# Side-chain swaps in a nanobody against a CYTH domain protein

The target is a CYTH domain-containing protein from Alphaproteobacteria.

Target sequence: MKTAKEEKPAEGSATRGARVEIERRFLVRDGAVPTRLPGEFIRQGYLVTKRFVTVRVRRVGERAFLTIKGKRRGGARPEFEYEIRPEEADTMLQDLCPHPLIEKKRVTVEHGGMLWHVDVYGGAHAGLVIAECELDSPDQVIELPDWVGIEITGDPRFRNSRLGRLT

Starting nanobody, numbered sequentially along the chain: QVQLQESGGGLVQAGGSLRLSCAASGRIDSNYPMGWYRQAPGKERELVATILPSGITNYADSVRGRFTIARDNAKNTVYLQMNSLNPEDTAVYYCNARVIDIYSPDDIDYWGQGTQVTVSS

The two are predicted to dock like this:
């Protein structure tokens, strides 16, 4: 299995109010992806999880982000993302998130000419491994790796904002 | 340290049912993936079923539809309901808990001592 590092955009490059994401998401077969592969550590929590708006704080390595997402209308969802100071993000994660944090390691893997994000969850969701691949169009035929299992695209049980509530 | 105690094994006729239990004790929380494996004489240990803290389950193809895994987080106990048993299900059944720390290169597996299930024709 080949791994690749994801390059993050510079601050302000994601200030557009909407974009269309087309992705497919899968549970990864038990034991199929070694947990020791290098990846980027993510800690995130939700300050607000309303039907019409979410407010998320996320640490990604040495960087941190505050993200506000609105309700999806058609193929678009308003999104506002601001890079914030890591120490302030840590305080928000520690003190202002009412639910257990999501902790995961994101491994970027190439298969069939596509980049896959394999998220290995820890903490309250230990054992959960989700793979996702972003598509150019809904009809795109992709070569599925043999290490993926059940497709969970669109299953609300596996959205990050919902994972803290599966107790 | 996590300690696992299996119970519920025994002798049963083909077509019958058994329910295995695995109680976890020691320094326990409910954040472990847990599961059942089995080993027949002369064969390697194989996965039977797993259940995550979230309740997500996975089954070996040979038992899907016949076995059901469940957990009771209040009792730190995992159950395996085995229905429509046949002689190929005869094995020692082992409980497993897998402690995952994503910041560490290694996971730690804890195993029970095993419980014998024998299915007679």
């Amino acid at each position: 299995m080949k791994t690749a590092k994801e390059e993050k955009p510079a601050e302000g490059s994601a200030t557009r109010g909407a974009r269309v994401e087309i992705e497919r998401r899968f549970l990864v077969r038990d034991g199929a992806v070694p947990t020791r592969l290098p990846g980027e550590f993510i800690r995130q929590g939700y300050l607000v999880t309303k039907r019409f708006v979410t407010v998320r704080v996320r640490r990604v390595g040495e960087r941190a982000f505050l993200t506000i997402k609105g309700k999806r209308r058609g193929g678009a969802r308003p999104e506002f993302e601001y890079e914030i100071r890591p120490e302030e993000a840590d305080t928000m994660l520690q003190d202002l998130c009412p639910h257990p944090l999501i902790e995961k390691k994101r491994v970027t893997v190439e298969h069939g000419g596509m980049l896959w994000h394999v998220d290995v969850y820890g903490g309250a969701h230990a054992g959960l491994v989700i793979a996702e691949c972003e598509l150019d169009s809904p009809d795109q035929v992709i070569e599925l790796p043999d290490w993926v299992g059940i497709e969970i695209t669109g299953d609300p049980r596996f959205r990050n904002s919902r994972l803290g509530r599966l107790t | 340290q996590v300690q696992l105690q299996e119970s519920g094994g025994g002798l049963v006729q083909a077509g019958g049912s058994l329910r295995l239990s695995c109680a976890a004790s020691g320094r326990i929380d409910s954040n472990y993936p847990m599961g059942w494996y089995r080993q027949a004489p002369g064969k390697e240990r194989e996965l039977v079923a797993t259940i995550l803290p979230s309740g997500i389950t996975n089954y070996a193809d040979s038992v899907r539809g016949r076995f059901t895994i469940a957990r009771d987080n209040a009792k730190n106990t995992v159950y395996l309901q085995m229905n429509s048993l046949n002689p190929e299900d005869t094995a020692v059944y082992y409980c497993n808990a897998r402690v995952i720390d994503i910041y560490s290169p290694d996971d730690i597996d804890y195993w029970g001592q095993g419980t014998q299930v024998t299915v007679s024709s």

All structures and binding outcomes here are computational predictions, and none has been measured.

## D29S + N31S

What happens when two CDR1 residues become serine? The variant ranks worse than the parent sequence (the best design so far, here the starting one), which is retained. Binder D29 has no stable contact and N31 only grazes target G123 and A126, yet the variant cannot be placed reliably on the target. Such sparse contacts do not explain the result.

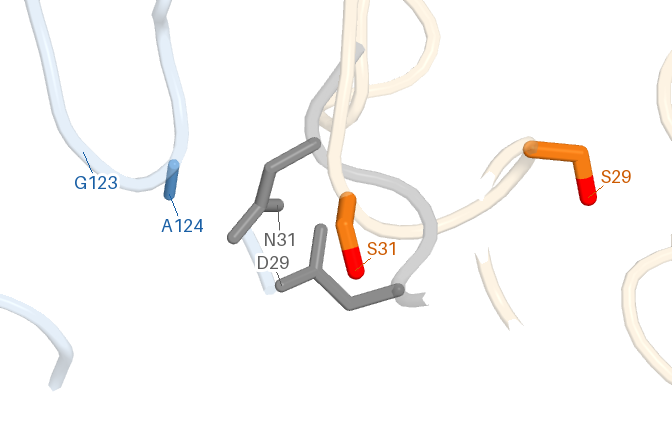
N31S and D29S near target G123 and A124, with old side chains in gray, new ones in orange and target residues in blue. Here and below, any dashes link polar atoms that lie close in one sampled model; only those that persist from model to model count as bonds in the text.

## L52N + Y103L

How do asparagine in CDR2 and leucine in CDR3 fare together? They are predicted to diminish binding and are dropped. In the parent sequence, L52 rests against target G127 and L128, while Y103 lies on target F41 and hydrogen-bonds to target E103. The variant has no dependable pose. Asparagine is more polar than leucine, and leucine lacks tyrosine's ring and hydroxyl, so either swap could be responsible.

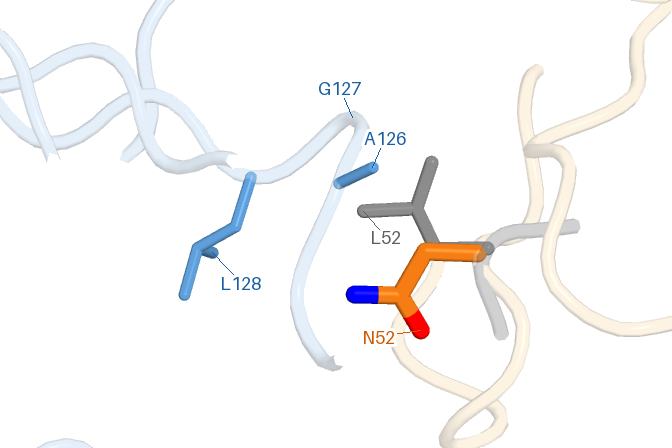
L52N beside target A126, G127 and L128.

## P33W + N58R + P105A

What comes of one swap in each CDR? This variant ranks lower, and the parent sequence stays. Binder P33 sits against target A126, whereas N58 and P105 merely brush target D30 and R36, respectively. No convincing pose emerges after the swaps. Tryptophan may be too bulky for proline's place, but its effect cannot be separated from the other two.

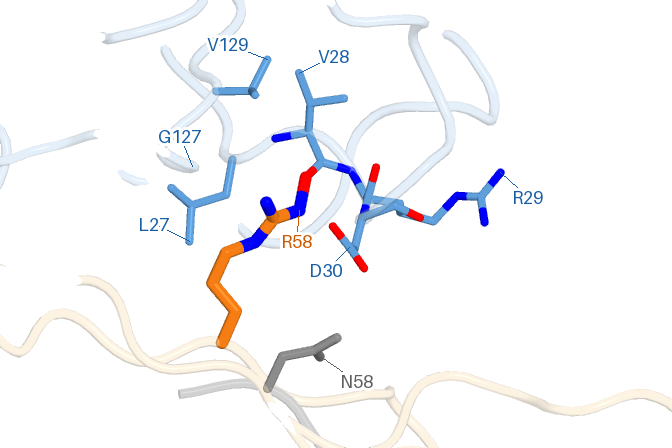
N58R with target L27, V28, R29, D30, G127 and V129.

## S104A + P105G

What if two neighboring CDR3 residues shrink? The pair is predicted to boost binding greatly and enters the parent sequence. Binder position 104 makes no lasting contact as serine or alanine. Where P105 only skimmed target R36, G105 forms a backbone-to-backbone hydrogen bond with it, although binder I102 loses its packing against target E103 and V120. Glycine offers flexibility and a backbone NH that proline lacks, which may help the loop settle, but neither swap is tested alone.

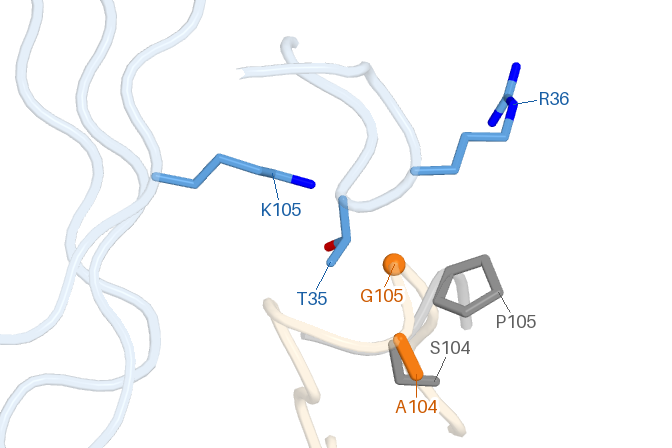
P105G and S104A near target T35, R36 and K105.

## L52E + S54R

How does CDR2 respond to a pair of charged residues? The variant ranks far worse and is set aside, with no reliable pose. Binder L52 had covered target G127 and L128, and S54 had lightly touched target A124 and H125. Burying glutamate against a nonpolar patch is probably costly, and arginine needs much more room than serine.

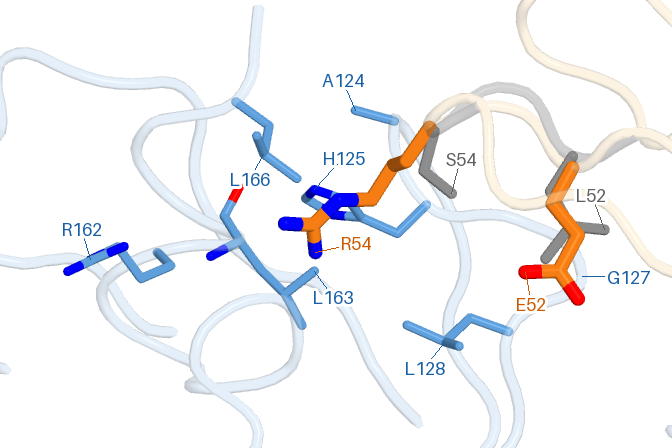
L52E and S54R laid onto the earlier design's pose, with target A124, H125, G127, L128, R162, L163 and L166.

## N31G + N58L + V99L

What do a glycine in CDR1 and leucines in CDR2 and CDR3 do? The calculation favors them, and all three carry forward. Binder N58 had no persistent contact in the parent sequence, but L58 nestles against target L27 and F158, a natural hydrophobic match. G31 gives up asparagine's faint contacts, and position 99 has no stable partner before or after.

Elsewhere, binder Y37 gains a hydrogen bond to target D30, binder L47 packs against that same aspartate, and binder P53 meets target A124. The backbone bond from G105 to target R36 disappears. L58 is the most plausible contributor, though it is not isolated.

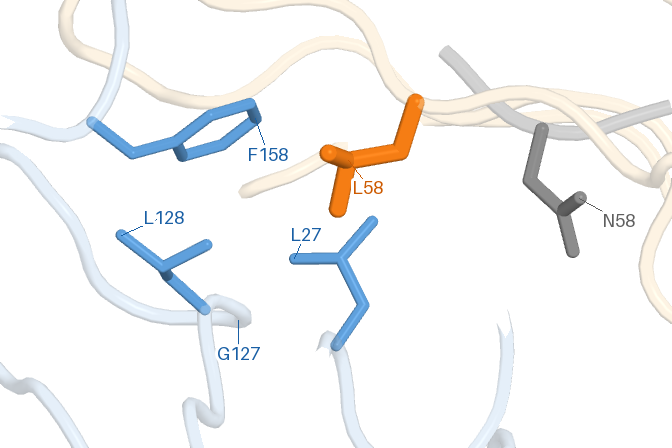
N58L with target L27, G127, L128 and F158.

## L52S + S54N + R98Y

What follows from two polar swaps in CDR2 and a tyrosine in CDR3? The variant ranks far lower, leaving the parent sequence in place. There, binder L52 contacts target H125, G127 and L128. S54 fits against target A124 and H125, hydrogen-bonding to the backbone of A124 and to H125, and R98 forms a salt bridge with target D30. The swaps disturb all these sites at once, and no trustworthy pose remains to show which matters most.

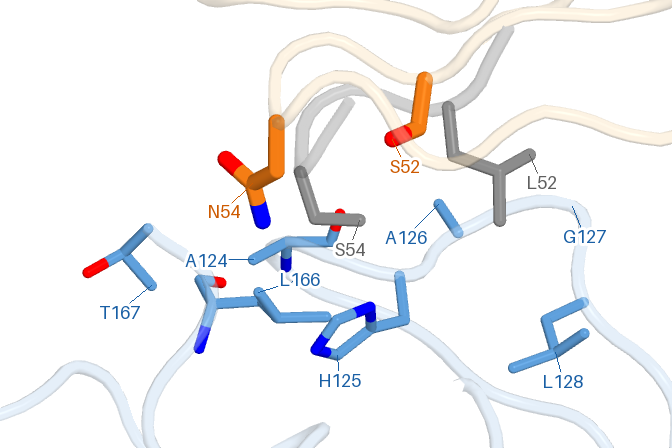
L52S and S54N laid onto the earlier design's pose, with target A124 through L128, L166 and T167.

## S54I + G105E

How do larger side chains fare at these two small positions? They rank worse and are not kept. Binder I54 still packs against target A124 and H125 but loses serine's hydrogen bonds, which suggests that packing alone is a poor substitute. E105, like glycine, only grazes target T35 and R36, forming no salt bridge.

Binder I102 shifts from target Y121 toward F41 and E103. Binder P53 and I56 lose their respective contacts with target A124 and L166.

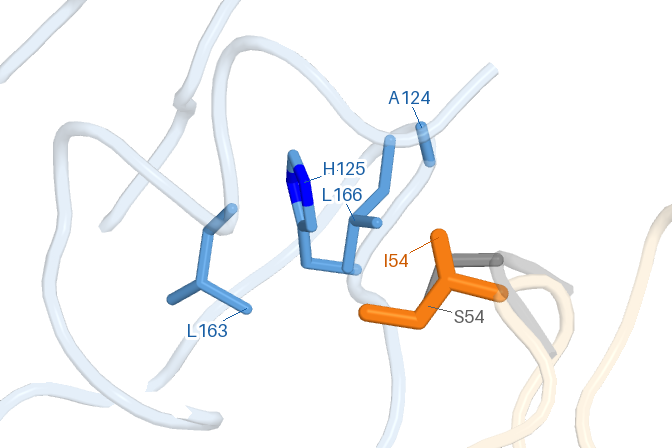
S54I beside target A124, H125, L163 and L166.

## I102V + G105H

What if CDR3 takes a shorter side chain at 102 and a ring at 105? The calculation strongly disfavors this, so the parent sequence stands. Binder I102 lies against target K104, V120, Y121 and G122. Valine keeps V120 and G122 but exchanges the others for target K105. Binder H105 packs against target R36 and K105 and hydrogen-bonds to the latter. These added contacts do not rescue the variant, perhaps because valine fills its site less well or the loop needs glycine's flexibility.

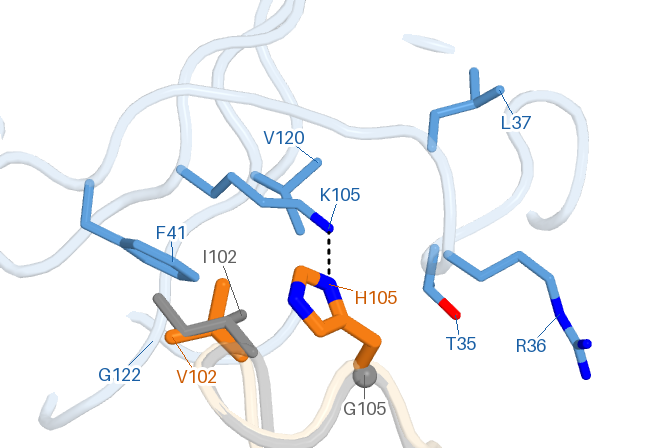
I102V and G105H with target T35, R36, L37, F41, K105, V120 and G122.

## L52R + R98Q + D106E

What is the effect of arginine in CDR2 with glutamine and glutamate in CDR3? They are predicted to diminish binding sharply and are discarded. The variant finds no dependable pose. Arginine puts a charge where binder L52 packed against target H125, G127 and L128, and glutamine cannot reproduce R98's salt bridge to target D30. Binder D106 had only marginal contact with target T35 and R36, making the first two swaps likelier causes.

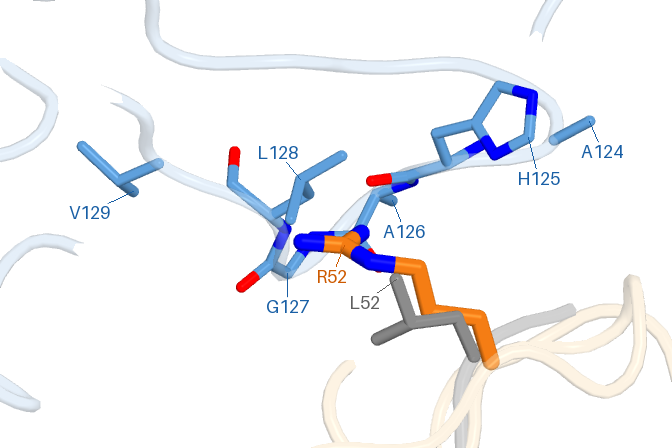
L52R laid onto the earlier design's pose, with target A124 through V129.

## I102V + Y103M

How does valine at 102 do when paired with methionine at 103? The variant ranks lower, and neither swap is adopted. Binder V102 touches target K105 and G122, giving up isoleucine's contacts with K104, V120 and Y121. M103 still reaches target F41 but loses tyrosine's hydrogen bond to target E103, and binder D107 stops packing against target T35. Both swaps preserve hydrophobic character, so shape and the tyrosine hydroxyl may matter too.

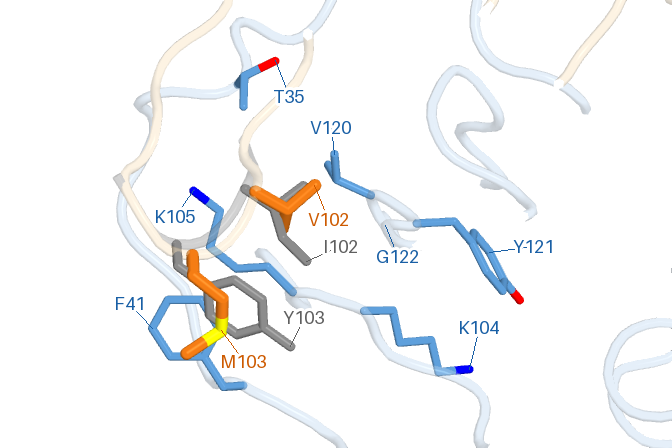
I102V and Y103M with target T35, F41, K104, K105, V120, Y121 and G122.

## L58F + R98K

What about two chemically conservative swaps? They rank worse, and the parent sequence is unchanged. Binder F58 meets target L27 and F158 just as leucine does, so the ring adds no partner. K98 keeps the positive charge but not arginine's salt bridge to target D30, and binder S54 loses its hydrogen bond to target H125. The larger ring might nudge CDR2, but the two effects cannot be separated.

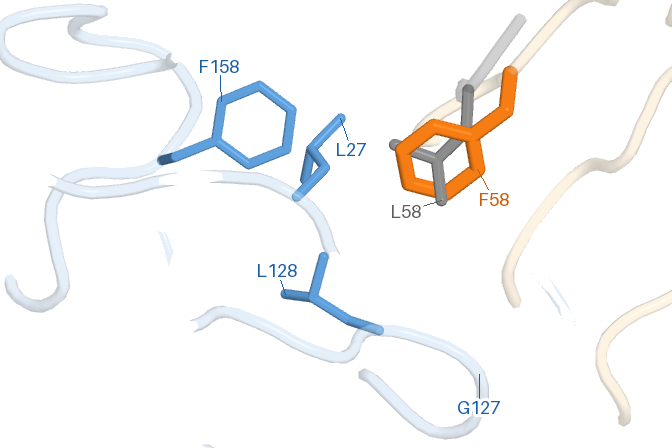
L58F against target L27, G127, L128 and F158.

## D106S + D109N

What happens when CDR3 loses two negative charges? The variant ranks higher and becomes the parent sequence. Binder D106 brushed target T35 and R36, S106 brushes only T35, and position 109 has no stable contact either way. Binder D107 trades packing against target T35 for a hydrogen bond, and R98 loses its salt bridge to target D30, so that bridge appears dispensable. The contacts do not clearly explain the gain, which may involve overall charge or loop shape.

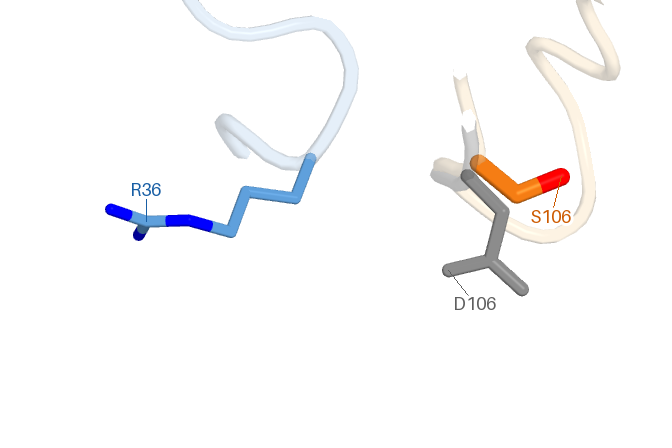
D106S near target R36.

## Y103K + G105I

How do lysine and isoleucine fare in CDR3? The calculation disfavors the pair, and the parent sequence is retained. Binder K103 lies against target F41 but, despite its complementary charge, does not replace tyrosine's hydrogen bond to target E103. I105 packs against target R36, which glycine hardly touched. Meanwhile, binder S54 loses a hydrogen bond to the target A124 backbone, and binder D107 loses its bond to target T35. The extra packing apparently fails to offset these losses.

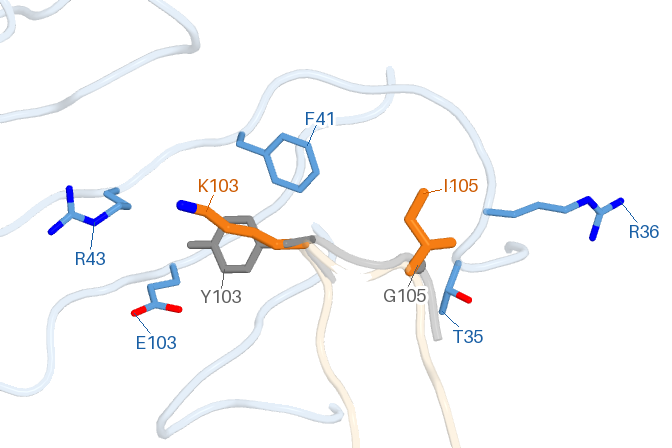
Y103K and G105I with target T35, R36, F41, R43 and E103.

## L52S + R98S

What do serines at 52 and 98 do? The variant ranks far worse, lacks a reliable pose and is not carried forward. Binder R98 now only skims target D30 and G127, while L52 still packs against target H125, G127 and L128. Losing leucine is therefore the likelier cause, although arginine could also support the loop's shape.

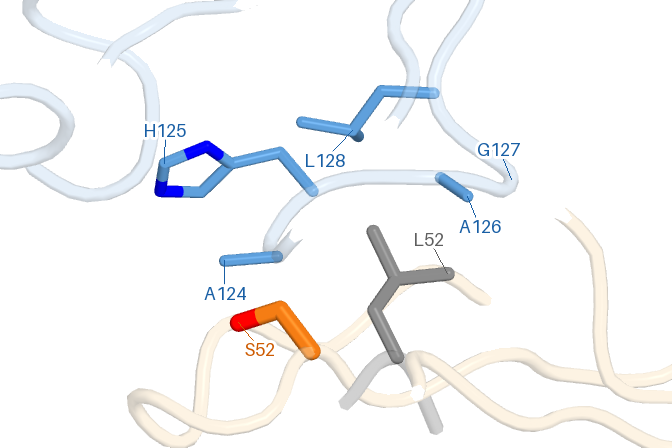
L52S beside target A124 through L128.

## The resulting design

The best design carries N31G + N58L + V99L + S104A + P105G + D106S + D109N. It ranks far better than the start, and its interface is predicted with confidence.

Final sequence: QVQLQESGGGLVQAGGSLRLSCAASGRIDSGYPMGWYRQAPGKERELVATILPSGITLYADSVRGRFTIARDNAKNTVYLQMNSLNPEDTAVYYCNARLIDIYAGSDINYWGQGTQVTVSS

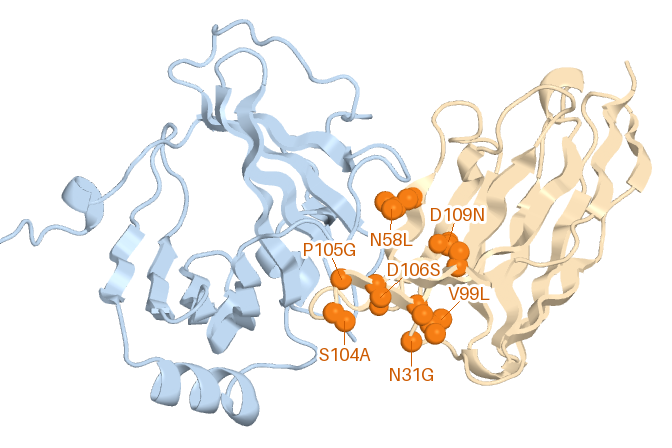
The whole final complex, with the target in pale blue, the binder in pale orange and side chains that differ from the start as orange spheres.

## What the predictions favor against this target

Around target A124 through L128, the predictions favor close nonpolar packing beside a small hydrogen-bonding residue. Binder L52 covers H125, G127 and L128, binder S54 bonds to A124 and H125, binder P53 meets A124, and binder P33 and I100 contact A126. Nearby, leucine at binder position 58 suits the hydrophobic patch of target L27, L128 and F158.

In CDR3, they favor isoleucine at 102 against target K104, Y121 and G122, and tyrosine at 103 to combine packing on target F41 with a hydrogen bond to target E103. Glycine is preferred at binder position 105, even without its backbone bond, and neutral residues are favored jointly at 106 and 109. Further hydrogen bonds link binder D107 to target T35 and framework Y37 to target D30, which binder L47 also contacts.

The calculations argue against polar or charged residues at binder position 52, where every such variant loses its pose. They also discourage larger side chains at 54 and 105, valine at 102, and replacing Y103 or R98. Because every variant combines swaps, these preferences are inferences from recurring patterns.